The target is a 10 kDa chaperonin from a marine sediment metagenome, a member of the GroES family of protein-folding helpers. The site considered here is a surface of β-strands and neighbouring loops, mixing hydrophobic and charged side chains.

Target sequence: MKLRPLHDYILVDQPQAKNISYGGIIIAGDQEKPLRGTVLEVGPGRFFCDKRIKPTVKVGDTVLFGKSVGEEVELDSNTTIFVLRETQILAVVE

The binder is a nanobody, which starts out with no reliable placement on the target.

Starting sequence: QVQLVESGGGLVQPGGSLRLSCAASGFSMYYITMSWVRQAPGEGFEWVSSISHLGRREDGDSAKGRFTTSRDDAKNTLYLQMSNLQPEDTGVYYCATGRVWDGEPLFKSWGQGTQVTVSS

Predicted structure:
Amino acid sequence: MKLRPLHDYILVDQPQAKNISYGGIIIAGDQEKPLRGTVLEVGPGRFFCDKRIKPTVKVGDTVLFGKSVGEEVELDSNTTIFVLRETQILAVVE
Amino acid sequence: QVQLVESGGGLVQPGGSLRLSCAASGFSMYYITMSWVRQAPGEGFEWVSSISHLGRREDGDSAKGRFTTSRDDAKNTLYLQMSNLQPEDTGVYYCATGRVWDGEPLFKSWGQGTQVTVSS
Repeated sequence: MKLRPLHDYILVDQPQAKNISYGGIIIAGDQEKPLRGTVLEVGPGRFFCDKRIKPTVKVGDTVLFGKSVGEEVELDSNTTIFVLRETQILAVVE
Repeated sequence: QVQLVESGGGLVQPGGSLRLSCAASGFSMYYITMSWVRQAPGEGFEWVSSISHLGRREDGDSAKGRFTTSRDDAKNTLYLQMSNLQPEDTGVYYCATGRVWDGEPLFKSWGQGTQVTVSS
């Protein structure tokens, strides 16, 4: 299902940390919530005096954000995304 | 109900080609990075390739130059086009949701796999 974020909302892919054991190999995720994610969708930006102020991040960017910000959203049984406001994004990883 | 079903495996001669498919059901692939993982007989899992929701691929060393991962989100299907296959490519190929993160593979859901055998 495709989403079209409003205002300055940014949708971000959040990796799912979990332990996986197949064939004797344990694949462990980070014990801490990741501080970065890949931008999935970008809202049009705030509308101010008949002008949109477009966010500076682009779809496909890797962004850094604080551990305690944003909202984790489950779209269906296997799809979870993270929703941020532009101001909650600290940097783009280049 | 979440399900990943791989198909298209089989026996092929060295230098041959195969196209693997993975049909996803019970969820939408649209925002999910999808991956191919393989396991040779008696060995551990090897990451083959990943493709992001934007179609950006990351290939493992064994896949570079020979394998092409693609996706058709309208059909909710992941593909792996394999060419110039060699005996060391023999194994079970799995479709998975997830990706390698900071050198660690983080895969959430897996299919049952499809057997690929490369021998004369």

All structures and outcomes here are computed predictions, untested by experiment. Numbering runs sequentially along each chain, not by an antibody scheme, and residues are the binder's unless marked as the target's. Each variant is built from and compared with the reference, the best design so far.

What does K108→M in CDR3 do to the starting design? The variant is predicted to bind worse and is dropped. A positive charge gives way to a flexible hydrophobic side chain, but neither design docks convincingly, so no contacts explain the loss.

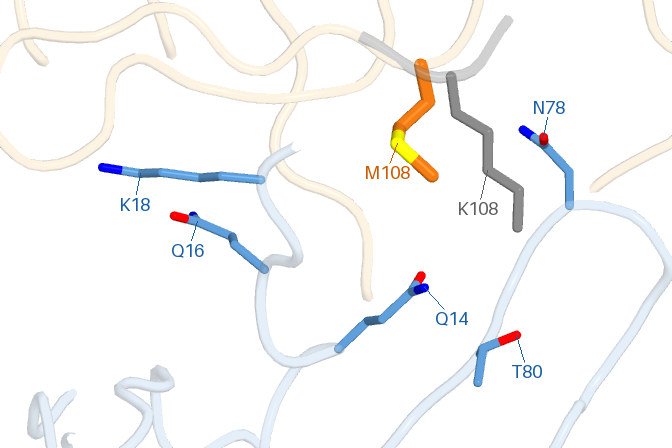
K108→M is shown near target Q16, K18 and N78, with the old side chain gray, the new one orange and target residues blue. Each close-up shows one of several predicted models, with close polar atoms joined by dashes; the text counts only contacts that most of the models share.

How do S28→D in CDR1, R56→K in CDR2 and T97→S in CDR3 fare together? They come out ahead in the prediction and form the new reference. The nanobody now has a defined placement, in which D28 hydrogen-bonds to the backbone of target M1 and, through its own backbone, to target D76. S97 hydrogen-bonds to target N78, while K56 makes no lasting contact. The two short polar side chains plausibly suit these target loops, though no replacement can be credited alone.

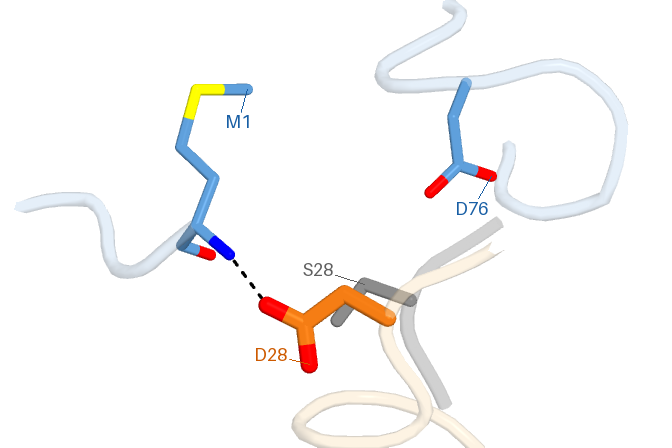
S28→D is shown with target M1 and D76.

What follows from putting a charge into CDR3 with L106→E? It is predicted to be harmless but no help, so the reference stays. Leucine rests against target P15, whereas glutamate lies against target Q16, and L54 settles more closely on target V59. Trading one contact for its neighbour may explain the even result.

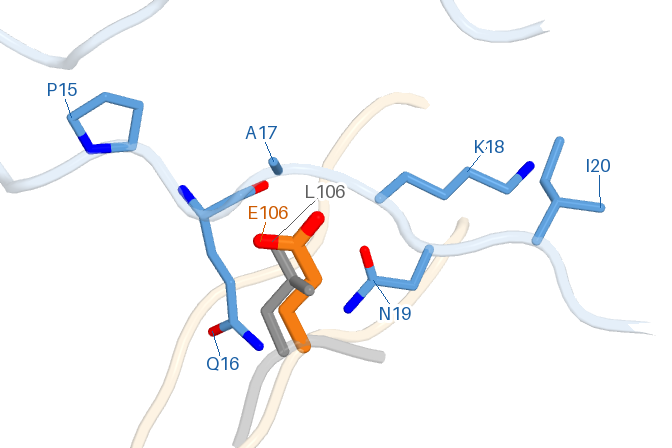
L106→E is shown beside the target stretch from P15 to I20.

How does a variant with F27→R, L54→F and L106→N, one in each CDR, compare? It is a predicted loss and is set aside. In the reference, F27 lies against target N78, L54 grazes target V59 and L106 meets target P15. The variant has no dependable placement. Making two hydrophobic contact residues polar may be the cause, but the added bulk at position 54 could also contribute.

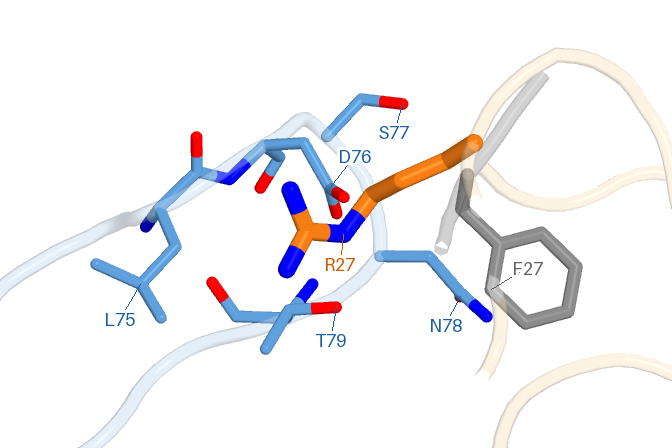
F27→R is shown near target L75 to T79, with the variant overlaid on the reference pose.

Does shrinking a CDR3 side chain with W101→L matter? The variant comes out level in the prediction, and tryptophan stays. Its broad ring covers target P15, R36 and T62, while leucine only brushes the first two. New packing of L54 on target V59 and L106 on target A17 may make up the difference.

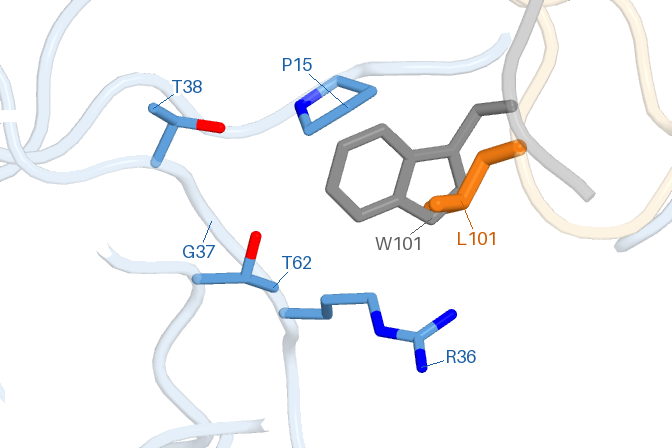
W101→L is shown with target P15, R36 and T62.

What is the effect of Y31→D in CDR1? The variant is predicted to bind far worse, so tyrosine is kept. Y31 nestles among target K2, L40, E41 and L75, and hydrogen-bonds to target E41 and the backbone of target L3. With aspartate, the nanobody no longer docks reliably. The likely reason is that a short acid cannot supply the ring's packing or reach, and would bring a negative charge close to target E41.

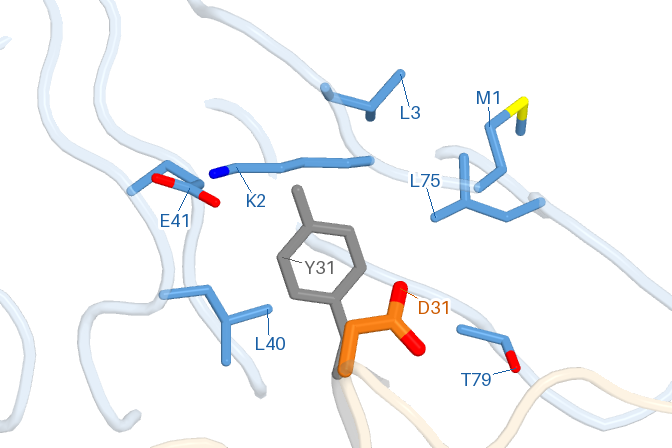
Y31→D is shown among target K2, L3, L40, E41 and L75, with the variant overlaid on the reference pose.

What happens when L106→F puts a ring into CDR3? This is a predicted gain, and the variant becomes the reference. Phenylalanine keeps leucine's contact with target P15 and extends to target Q16 and P34. Aromatic rings often pack well against proline, which probably suits this patch. Elsewhere, framework F45 gains contact with target G24 and I25, and W101 with target G37.

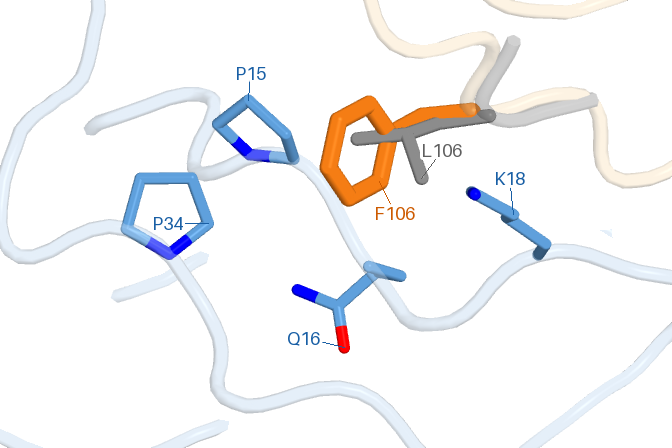
L106→F is shown with target P15, Q16 and P34, with the earlier binder overlaid on the variant's pose.

Where do D102→N, P105→D and F106→K, all in CDR3, leave the design? It falls far behind in the prediction, and none is kept. The reference has a salt bridge from D102 to target R36, P105 against target K18, and F106 on target P15, Q16 and P34. The variant finds no clear placement. It gives up an ion pair, a loop-stiffening proline and an aromatic ring at once, so their shares cannot be separated.

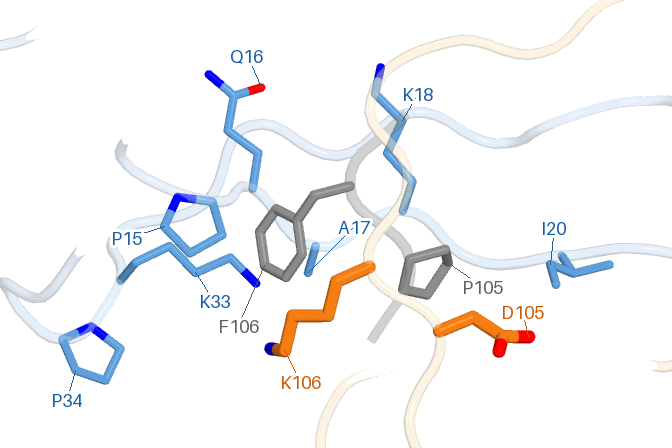
F106→K and P105→D are shown near target P15, Q16, K18 and P34.

What does F107→T in CDR3 bring? It is predicted to be harmful, and phenylalanine remains. The backbone of F107 hydrogen-bonds to target N19, whereas threonine holds no steady contact. The nanobody shifts, parting F45 from target G24, W101 from target G37 and F106 from target P15. Threonine has the same backbone groups, so the ring may act indirectly by supporting the loop's shape.

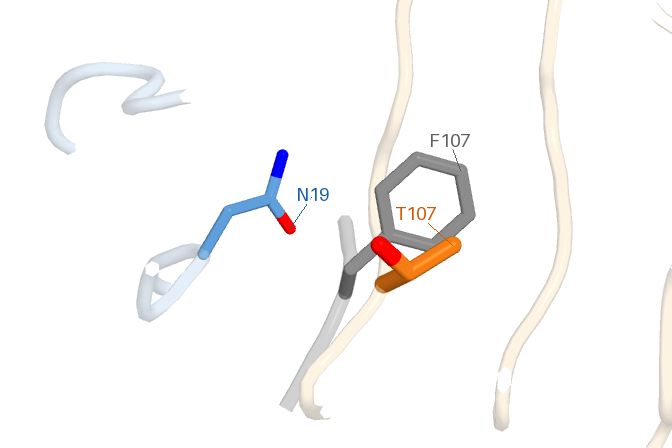
F107→T is shown with target N19.

How do F27→Y and I32→T in CDR1 fare alongside K108→M in CDR3? The variant is predicted to bind better, and all three enter the reference. Positions 27 and 32 keep their respective contacts with target N78 and T79. K108 lies against target N78 and makes a backbone hydrogen bond to target N19, whereas M108 stretches along target Q16, A17 and K18. F107 gains a backbone-to-backbone hydrogen bond with target K18, F45 trades target G24 for target Y22, and R99 loses its hydrogen bond to target T38.

An uncharged side chain may sit more easily beside target K18. Yet K108→M alone is a predicted loss in the starting design, so either its effect depends on context or the CDR1 replacements supply the gain.

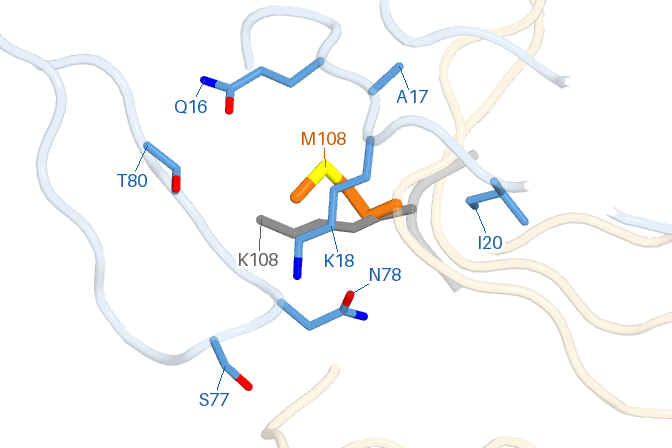
K108→M is shown with target Q16, A17, K18 and N78.

What comes of combining P105→L, F106→V and S109→I in CDR3? The result is a large predicted loss, and the reference stands. Before the change, the backbone of P105 hydrogen-bonds to target Q31, F106 covers the target's proline patch, and S109 hydrogen-bonds to target N78. Afterwards there is no trustworthy placement. A looser loop, a missing ring and a missing hydroxyl could each contribute.

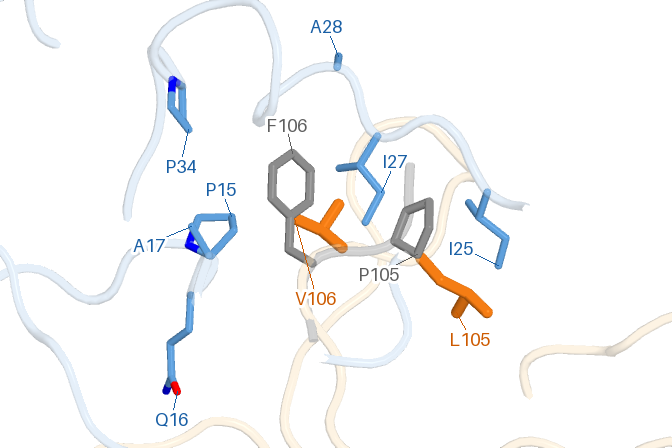
F106→V and P105→L are shown near target P15, Q16 and P34.

How does the design respond to T32→S in CDR1 with W101→H and F107→D in CDR3? It is predicted to bind far worse, and the variant is discarded. Serine only skims target T79, which threonine rests against. Histidine keeps none of tryptophan's packing on target P15, P34, R36 and T62, and D107 lacks the backbone bond to target K18. The nanobody moves, and T33, F45 and F106 lose target D13, Y22 and P34, respectively. Since leucine is tolerated at position 101 in an earlier reference, the loss of tryptophan need not be the main cause.

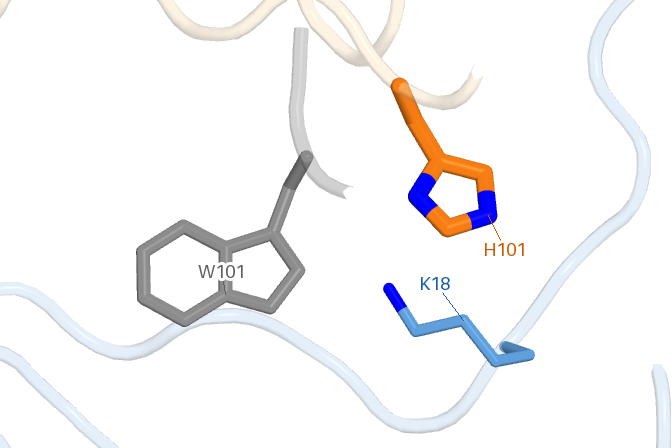
W101→H is shown with target K18, with the earlier binder overlaid on the variant's pose.

What about Y30→L, L54→G and F107→M, spread across the three CDRs? Together they are predicted to be very harmful and are not kept. In the reference, Y30 leans on target K2, L54 touches target V59, and F107 pairs with the backbone of target K18. The variant cannot be placed with confidence. Removing two rings and a leucine side chain may cost both packing and loop support.

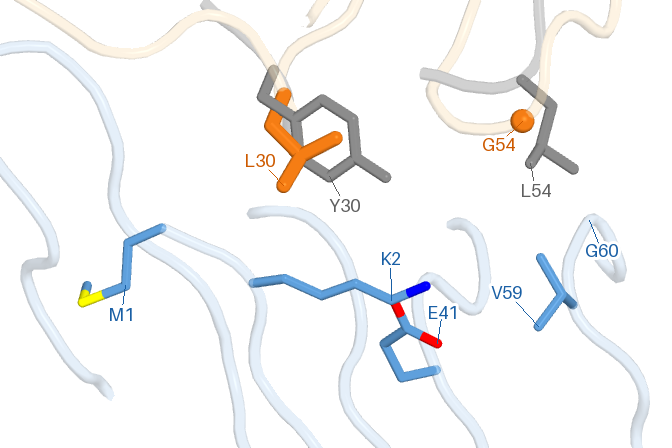
Y30→L and L54→G are shown near target K2, E41 and V59.

Does exchanging one CDR3 ring for another with F107→H make a difference? The variant comes out far behind in the prediction, so F107 stays. The backbone bond to target K18 disappears and the nanobody shifts. W101 loses target T62 and M108 loses target Q16 and A17, although new hydrogen bonds join the D28 backbone to target T79 and R99 to target T38. As with threonine, a more polar side chain seems unable to hold the loop in place, though the contacts do not show why.

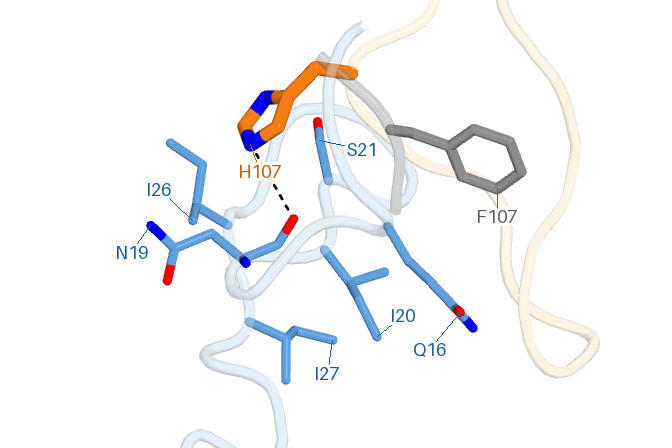
F107→H is shown near target Q16, N19, I20 and I27.

What do Y27→N, L54→F and S97→L, again one per CDR, do as a set? They bring a large predicted loss, leaving the reference unchanged. Y27 and S97 both engage target N78, by packing and hydrogen bonding respectively, and L54 meets target V59. The variant has no reliable docking position. Disturbing two partners of target N78 is a plausible cause, as is the larger residue at position 54.

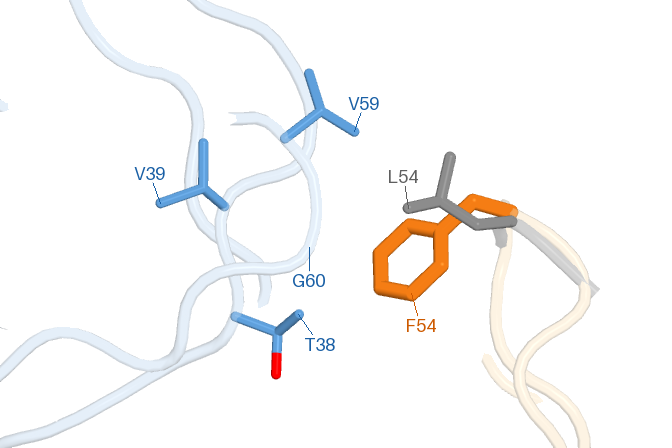
L54→F is shown with target T38, V39, V59 and G60.

How does glutamate fare in CDR3 when the replacement is F106→E? The variant is predicted to bind far worse, and phenylalanine is retained. Glutamate touches target Q16 and A17 and hydrogen-bonds to the latter's backbone, but abandons target P15 and P34. R99 gains a salt bridge to target D13 and a hydrogen bond to target T38, while W101 trades target P15 for target Q16. T33 loses target D13, and F45 loses target Y22. Glutamate can match leucine in an earlier reference, but its polar contacts apparently cannot replace a ring spanning both prolines.

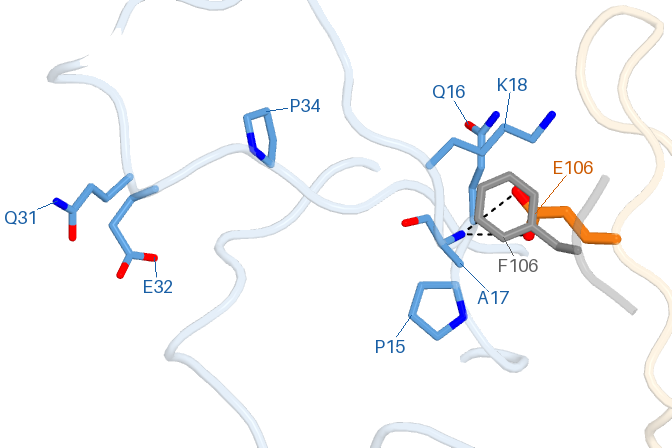
F106→E is shown with target P15, Q16, A17 and P34.

What does enlarging a CDR2 side chain with L54→W do? It is predicted to be strongly harmful, so leucine stays. Tryptophan reaches beyond target V59 to target T38 and G60, and R99 gains a hydrogen bond to target T38. However, T33 loses its bond to target D13, and F106 loses target P34. The bulky ring may win local contacts at the expense of fit elsewhere.

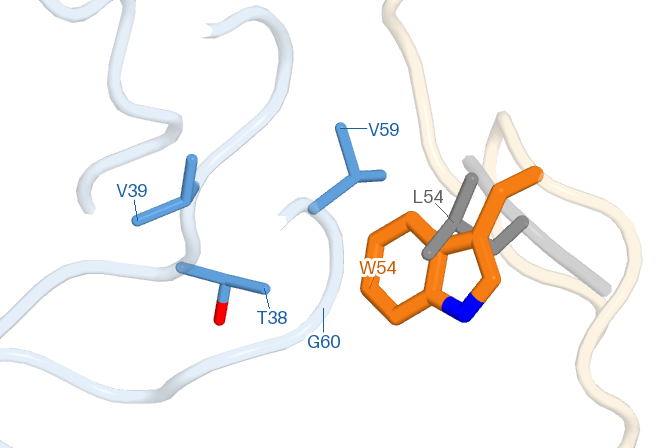
L54→W is shown with target T38, V59 and G60.

The best design overall carries F27→Y, S28→D, I32→T, R56→K, T97→S, L106→F and K108→M. It is predicted to bind far better than the start, with moderate confidence in the modelled interface.

Final sequence: QVQLVESGGGLVQPGGSLRLSCAASGYDMYYTTMSWVRQAPGEGFEWVSSISHLGKREDGDSAKGRFTTSRDDAKNTLYLQMSNLQPEDTGVYYCASGRVWDGEPFFMSWGQGTQVTVSS

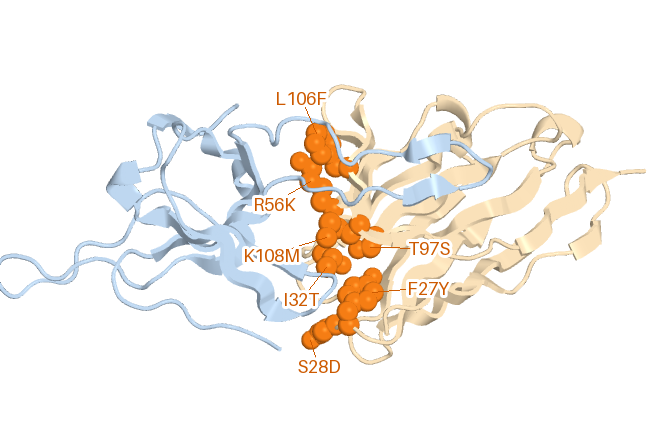
The final complex is shown with the target pale blue, the binder pale orange and side chains that differ from the start as orange spheres.

The predictions favor a binder that grips this target through CDR1 and CDR3. The clearest preferences are tyrosine at 31, packing and hydrogen-bonding around target L3, L40 and E41; phenylalanine at 106, across target P15 and P34; and phenylalanine at 107, which probably supports the backbone pairing with target K18. Position 54 appears to suit a medium hydrophobic side chain beside target V59, while 101 tolerates leucine as well as tryptophan.

With support only from combined replacements, the predictions also favor an aromatic residue at 27 and serines at 97 and 109 around target N78, aspartate at 28 near target M1, and methionine at 108 along target Q16 to K18. Framework residues complete the modelled interface, with F45 and Y94 on target Y22 and W110 on target I20 and I27. The predictions argue against an acid in place of the ring at 31 or 106, polar side chains at 107, and tryptophan at 54, even where such replacements add contacts of their own.